Engineer: The surface this nanobody covers on the CRISPR-associated protein Csx16 is mostly strands and loops, bordered by helices. Here are the sequences.

Target: MGLRNDIEHGGYRKKLLPADAISEQLERFVSEFERAQPSEVAPPKPGAVWFVSRHPGAVEWARRQGIQVDRLVDHLEIDQVQESDVVIGTLPVHLAAAVSARGARFLNLSLDLPPDERGKELSTDDLERFGARLEEYRLERIGEHRPASI

Starting binder: QVQLVESGGGLVQAGGSLRLSCAASGNIRSILQMGWYRQTPGSQRELVATITNFYDSGAGNTNYVDSVKGRFTISGDNAKNTVYLQMSSLKPEDTAVYYCNLNAFPNPGGRLENYWGQGTQVTVSS

This is the structural model for those sequences.
Amino acid sequence: MGLRNDIEHGGYRKKLLPADAISEQLERFVSEFERAQPSEVAPPKPGAVWFVSRHPGAVEWARRQGIQVDRLVDHLEIDQVQESDVVIGTLPVHLAAAVSARGARFLNLSLDLPPDERGKELSTDDLERFGARLEEYRLERIGEHRPASI
Amino acid sequence: QVQLVESGGGLVQAGGSLRLSCAASGNIRSILQMGWYRQTPGSQRELVATITNFYDSGAGNTNYVDSVKGRFTISGDNAKNTVYLQMSSLKPEDTAVYYCNLNAFPNPGGRLENYWGQGTQVTVSS
């Protein structure tokens, strides 16, 4: 039970960023990334740049920063992350640690959110207003406490 | 504090080759991504090529705009904080100012910052 309280074991499960929160200029970009999800035909190149975010304006924000993204996802499948990949966005701690353990880099999309803005969908301008930035972390799981059986 | 110095531009005949270089200097803790963009008068700046995560002394993850695939090659030299763009089979439509771009963590600094070079002119005569 303890692993399911505040930190999701499957981590961060969110619905896709709502299309109506993404600018019209980005609708084609998001659609193309969704079609480019890993297929049975070709694996991703090593060193791929992943974007994992709950905020509808985050893709445009990254574009404004001049960051080229190969994959946009609302849920990271850790098995697809390769050594030398870069994962950008927000992740539960255990997934961020798993990214680091696979030899990939994790860049957190960090915000200075006031309490009354928590849980809201944020536009690109909101992200800039709240000081959006990328901060690199290397995370390591130190140990595991197994919950008691029922 | 961080500076980008581009070189290697010039005038070349169609079908020719040029090699652009961009050296990053200053207090840089780590580089995420470097790239080349180009711009013609009256147009928006266009991505040409990027290279990501080339710290491992090999070819990093590279991306190219379709119009240069097979003709241009981006590569990095981690020891020199330098990126190169080898341009082959140049066409008159490649004529533009080429700008180096850097996404890096400065030192001191805790966040990713973006930097641009001054640009270098490439002119391809028909």

Analyst: All structures and binding outcomes here are computed, not measured. Numbering is sequential along each chain, without an antibody scheme. Mutations are in the binder, and each variant is compared with the parent sequence, the best so far.

Engineer: Is S30→A, in CDR1, an upgrade or a downgrade?

Analyst: A predicted downgrade. Serine grazes target R105 and E136, and with alanine the complex cannot be placed reliably. The hydroxyl may matter beside those charged residues.

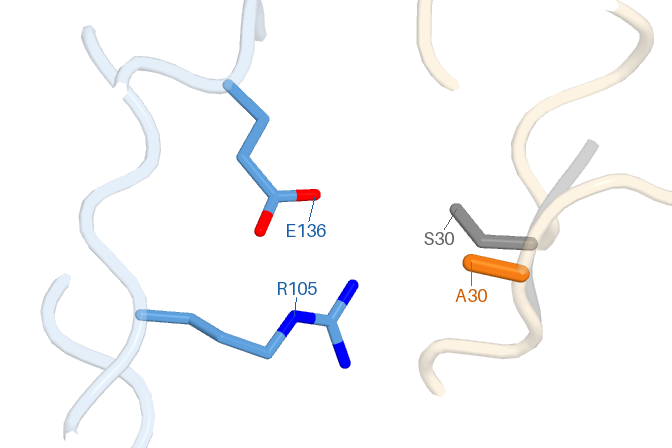
S30→A near target R105 and E136, with the old side chain gray, the new one orange and target residues blue. In every panel, a dashed line is a polar contact in that particular model; the text goes by what most predictions agree on, which may be fewer bonds.

Engineer: Is S30→N worse than the parent sequence?

Analyst: Yes, predicted binding is far worse, again without a dependable complex. Asparagine is polar but larger, so the site may need both small size and a hydroxyl.

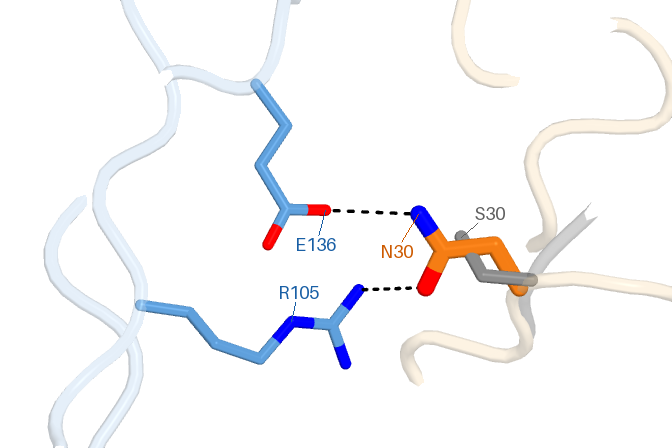
S30→N near target R105 and E136.

Engineer: Would you keep or drop T50→L with D56→F, in CDR2?

Analyst: Drop them; predicted binding suffers badly. T50 rests against target Q68, and D56 skims target S84. Both become larger and hydrophobic beside polar partners, but the docking turns uncertain and neither can be singled out.

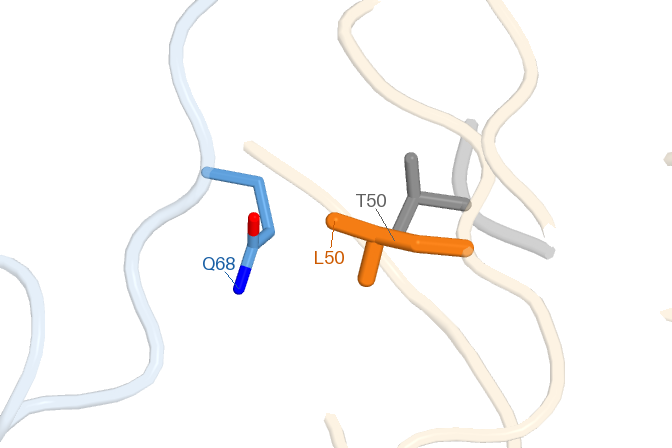
T50→L beside target Q68.

Engineer: Is L112→K with N114→M, in CDR3, beneficial, detrimental or neutral?

Analyst: Strongly beneficial in the prediction, so this becomes the parent sequence. Like leucine, K112 lies against target I67 and L134 and forms a backbone-to-backbone hydrogen bond with L134; lysine's hydrocarbon stem can plausibly stand in for leucine. M114 trades asparagine's hydrogen bond to the target Q65 backbone for packing against that residue. Either mutation, or both, could supply the gain.

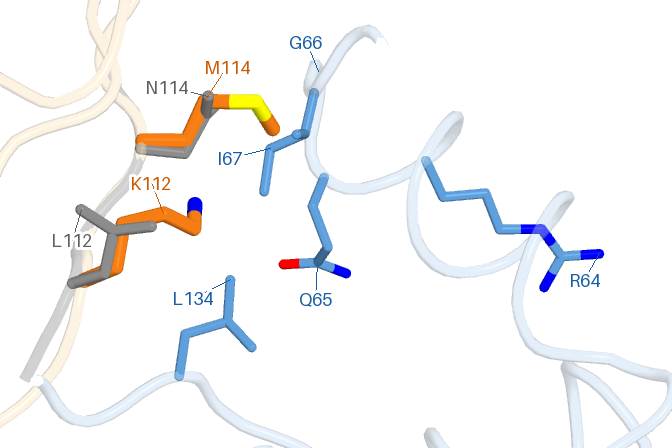
L112→K and N114→M near target Q65, I67 and L134, with the old binder laid onto the new pose.

Engineer: Suppose G110→L goes into CDR3. Is that an upgrade?

Analyst: No, a large predicted downgrade. Glycine brushes target L134, E135 and E136, while the leucine variant has no trustworthy placement. The loop may need glycine's flexibility or lack room for a side chain.

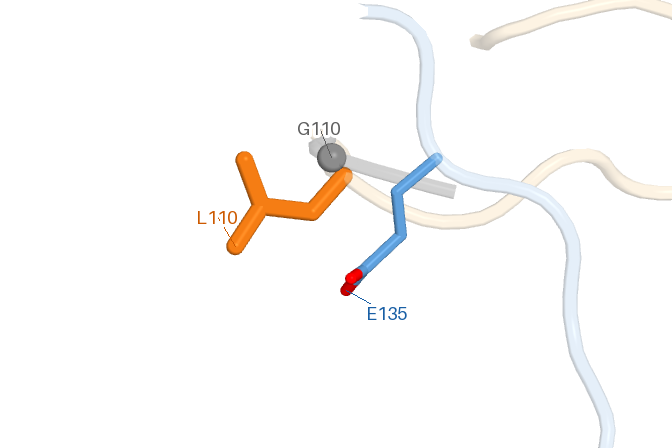
G110→L near target E135, with the variant laid onto the earlier pose.

Engineer: Up, down or flat: binding after T52→V in CDR2 and N101→R in CDR3?

Analyst: Predicted sharply down. T52 lightly touches target V49 and V86, as N101 does target G66. The variant's binding mode is unclear; the lost hydroxyl or the bulky new charge could be responsible.

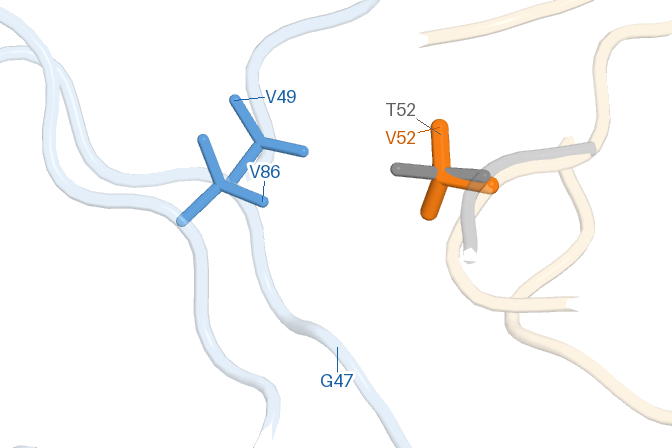
T52→V near target G47, V49 and V86, with the variant laid onto the earlier pose.

Engineer: Is L32→R, in CDR1, an upgrade or a downgrade?

Analyst: A large predicted downgrade. Leucine nestles against target I67, V86 and L107, and arginine yields no credible complex. Burying a long, charged side chain in that hydrophobic patch is probably costly.

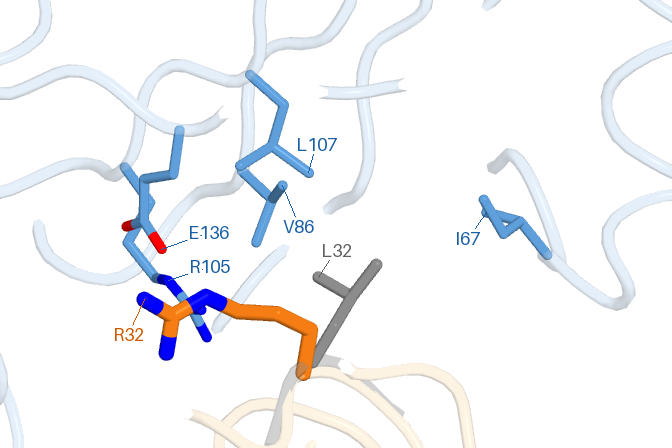
L32→R near target I67, V86 and L107, with the variant laid onto the earlier pose.

Engineer: Is L32→Y worse than the parent sequence?

Analyst: Yes, far worse in the prediction, with the docking unresolved. Tyrosine is uncharged, which suggests that the patch also selects for leucine's size and shape.

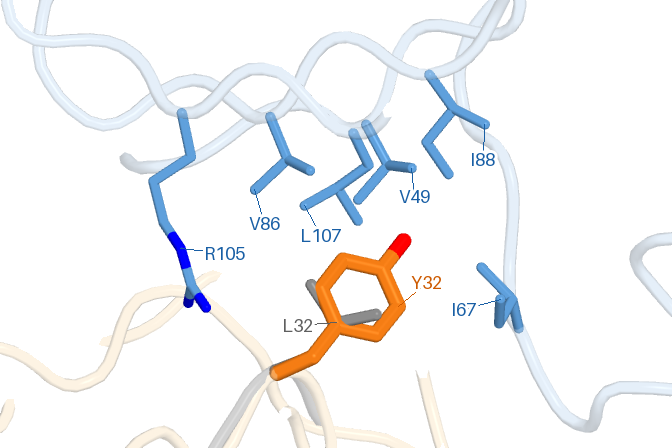
L32→Y near target I67, V86 and L107, with the variant laid onto the earlier pose.

Engineer: Keep or drop N53→L with S57→F, in CDR2?

Analyst: Drop them; expected binding falls steeply. N53 hydrogen-bonds to target R105 and the S84 backbone, whereas leucine holds no lasting contact. Position 57 stays free of the target. The binder shifts, bringing its F54 against target G47 and S84. The lost hydrogen bonds are a likely cause, though the pairing leaves that unproven.

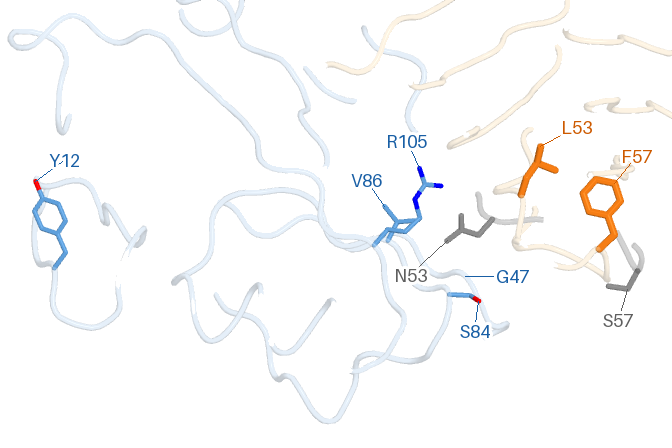
N53→L and S57→F near target G47, S84 and R105.

Engineer: Which label fits S57→W: beneficial, detrimental or neutral?

Analyst: Neutral, as predicted, so the parent sequence stays. Neither side chain engages the target consistently, which may explain the tolerance. The pose shifts and binder R111 loses a close like-charge approach to target R133, without evident benefit.

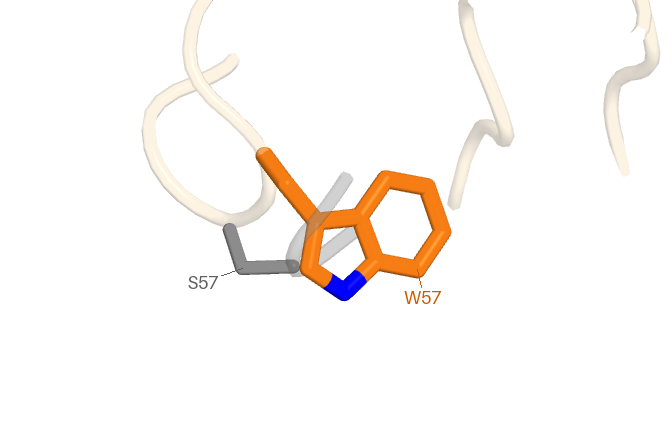
S57→W, with the old binder laid onto the new pose and no target residue close enough to draw.

Engineer: Would swapping in Y55→R, in CDR2, be an upgrade?

Analyst: No, the prediction is a wash, and it isn't carried forward. Tyrosine has no persistent contact, and arginine only grazes target E83, apparently too lightly for the opposite charges to help. Binder R111's charge again moves away from target R133.

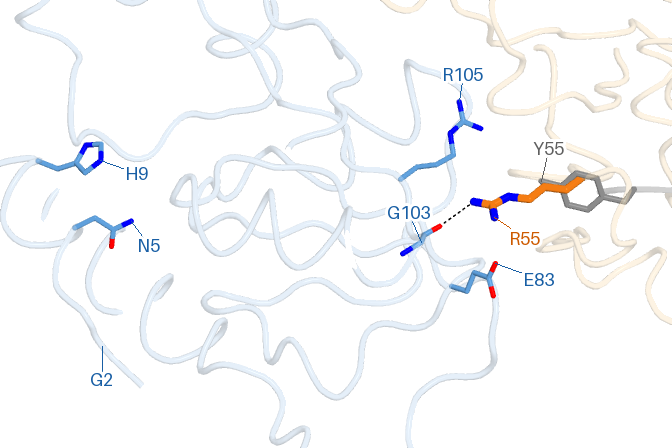
Y55→R near target E83 and R105.

Engineer: Up, down or flat after D56→Y in CDR2 and F105→H in CDR3?

Analyst: Far down in predicted binding, with no reliable arrangement. D56 has no regular target contact in this parent sequence, but binder F105 presses against target L107, E135 and E136. A smaller, more polar ring might weaken that packing, although D56→Y could contribute.

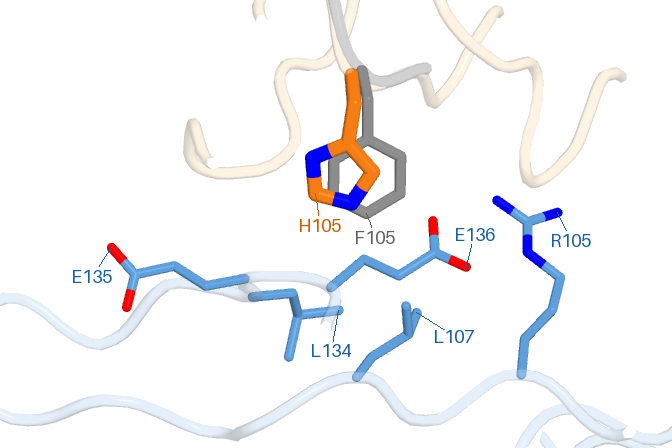
F105→H near target L107, E135 and E136, with the variant laid onto the earlier pose.

Engineer: Is S57→G in CDR2 with R111→W in CDR3 an upgrade or a downgrade?

Analyst: Neither; a predicted sideways move that leaves the parent sequence in place. Position 57 still makes no stable contact. Tryptophan keeps arginine's packing with target R133, removes the like-charge pairing and reaches target E135. As the pose shifts, binder Q33 and N53 gain packing with target Q68 and G47 respectively, while binder N63 leaves Q68. These contacts don't explain the lack of gain.

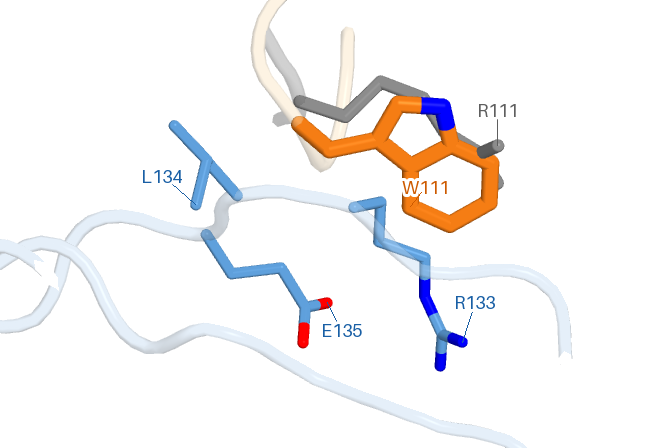
R111→W beside target R133, L134 and E135.

Engineer: Is F105→Y worse than the parent sequence?

Analyst: Yes, predicted to be far worse, and the complex becomes uncertain. Only a hydroxyl is added, so the site along target L107, E135 and E136 seems to want a nonpolar ring of phenylalanine's size.

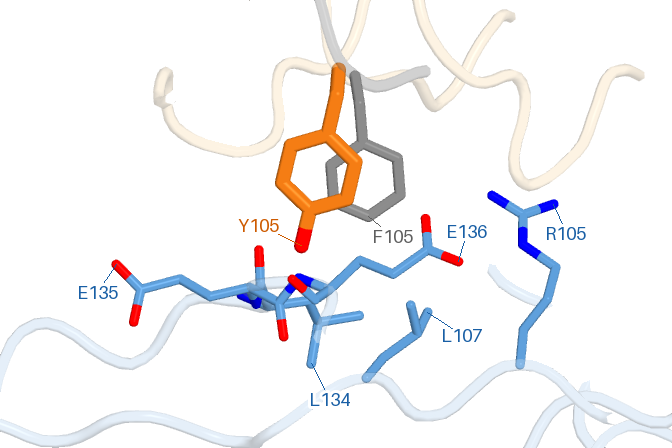
F105→Y near target L107, E135 and E136, with the variant laid onto the earlier pose.

Engineer: Would you keep or drop N101→L?

Analyst: Keep it; predicted binding improves, making this the parent sequence. Asparagine only skims target G66, while leucine settles against it. Glycine leaves its backbone accessible, and a compact hydrophobic side chain may cover it better. The pose also shifts, adding packing between binder Q33 and target Q68.

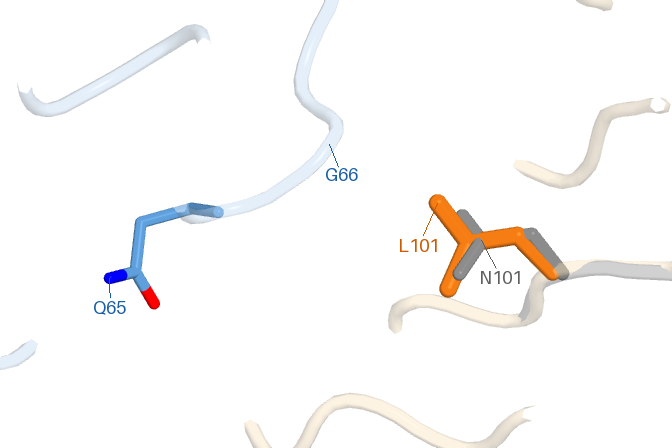
N101→L near target Q65 and G66, with the old binder laid onto the new pose.

Engineer: Beneficial, detrimental or neutral: L32→Y with F105→R?

Analyst: Strongly detrimental to predicted binding, with no convincing docking. Both original residues lean on target L107, so its hydrophobic cover is probably disrupted. L32→Y is already damaging alone, leaving arginine's share unknown.

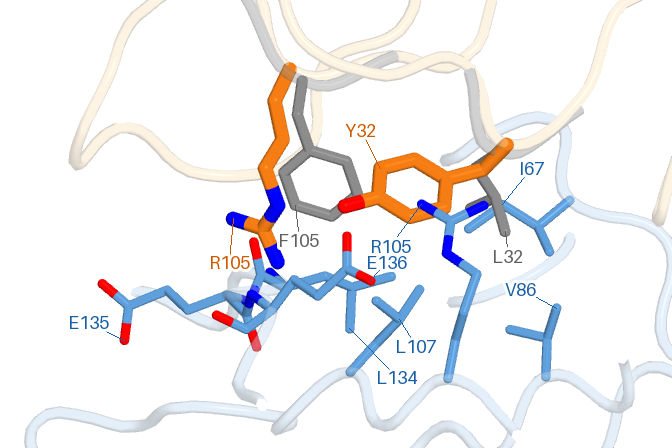
L32→Y and F105→R around target V86, L107 and E136, with the variant laid onto the earlier pose.

Engineer: Suppose L101→F and R111→K go in together. An upgrade?

Analyst: No, a large predicted downgrade. Phenylalanine only brushes target G66, while lysine still lies against target R133 without the close charge pairing. The shifted binder gains an N53 hydrogen bond to target R105 and M114 packing with G66. However, binder L32 leaves target I67, and binder Q33 loses its hydrogen bond and packing with target Q68. The larger ring may displace the binder, but neither mutation is isolated.

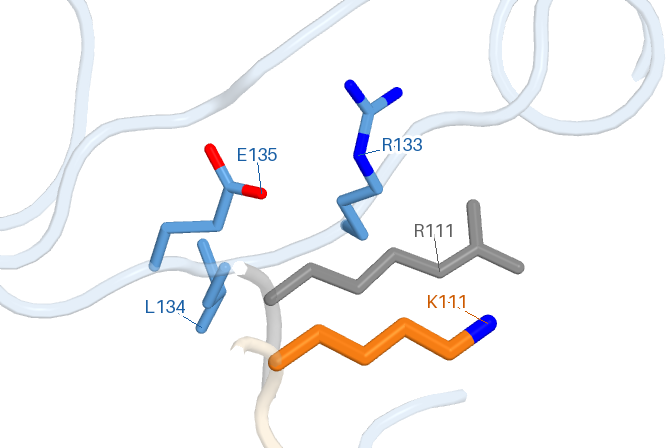
R111→K beside target R133, L134 and E135.

Engineer: Up, down or flat after L32→W with Y55→A?

Analyst: Predicted steeply down, with no dependable placement. Y55 has no consistent target contact, so the likelier cause is tryptophan crowding target I67, V86 and L107, in line with the other L32 variants.

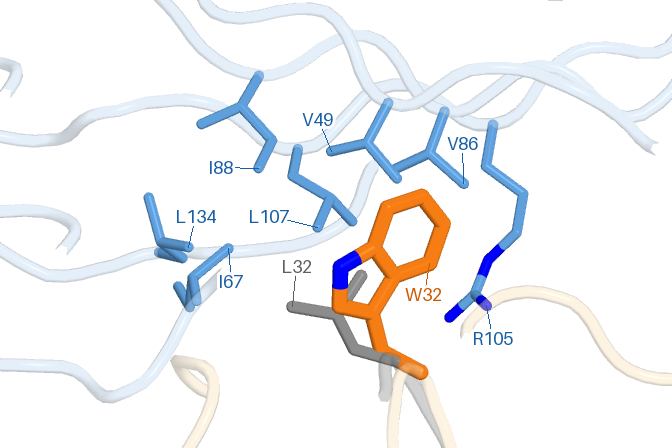
L32→W near target I67, V86 and L107, with the variant laid onto the earlier pose.

Engineer: Which design is best overall?

Analyst: The one carrying N101→L, L112→K and N114→M. Its modelled interface is confident, and its predicted binding is far better than the starting binder's.

Final binder: QVQLVESGGGLVQAGGSLRLSCAASGNIRSILQMGWYRQTPGSQRELVATITNFYDSGAGNTNYVDSVKGRFTISGDNAKNTVYLQMSSLKPEDTAVYYCLLNAFPNPGGRKEMYWGQGTQVTVSS

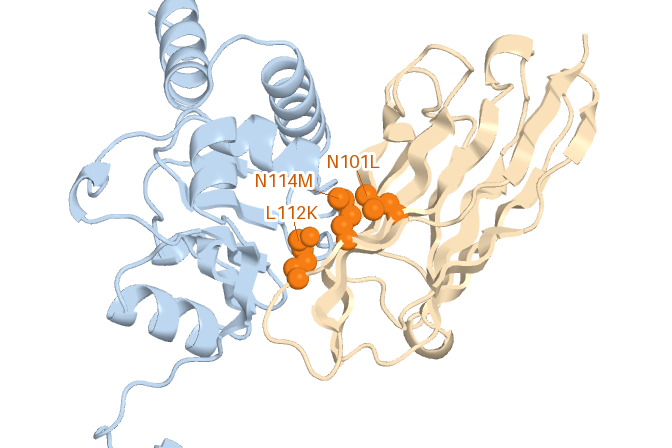
The final complex, with the target pale blue, the binder pale orange and side chains that differ from the start as orange spheres.

Engineer: What does this target want from a binder?

Analyst: The predictions favor closely fitted hydrophobic side chains: binder L32 against target I67, V86 and L107, binder F105 along target L107, E135 and E136, and binder L101 over target G66. They also favor K112 and M114 as a pair, against target I67, L134 and Q65.

Around these, they favor keeping S30, which hydrogen-bonds to target R105 in the final model, and glycine at 110. Binder Q33, N53, N61 and N103 hydrogen-bond to the target backbone at Q68, S84, G47 and Q65/G66 respectively, though none is mutated alone.

Binder positions 55, 57 and 111 tolerate some changes without predicted gain. The predictions argue against charge or aromatic bulk at 32, polar rings at 105, alanine or asparagine at 30, and leucine at 110.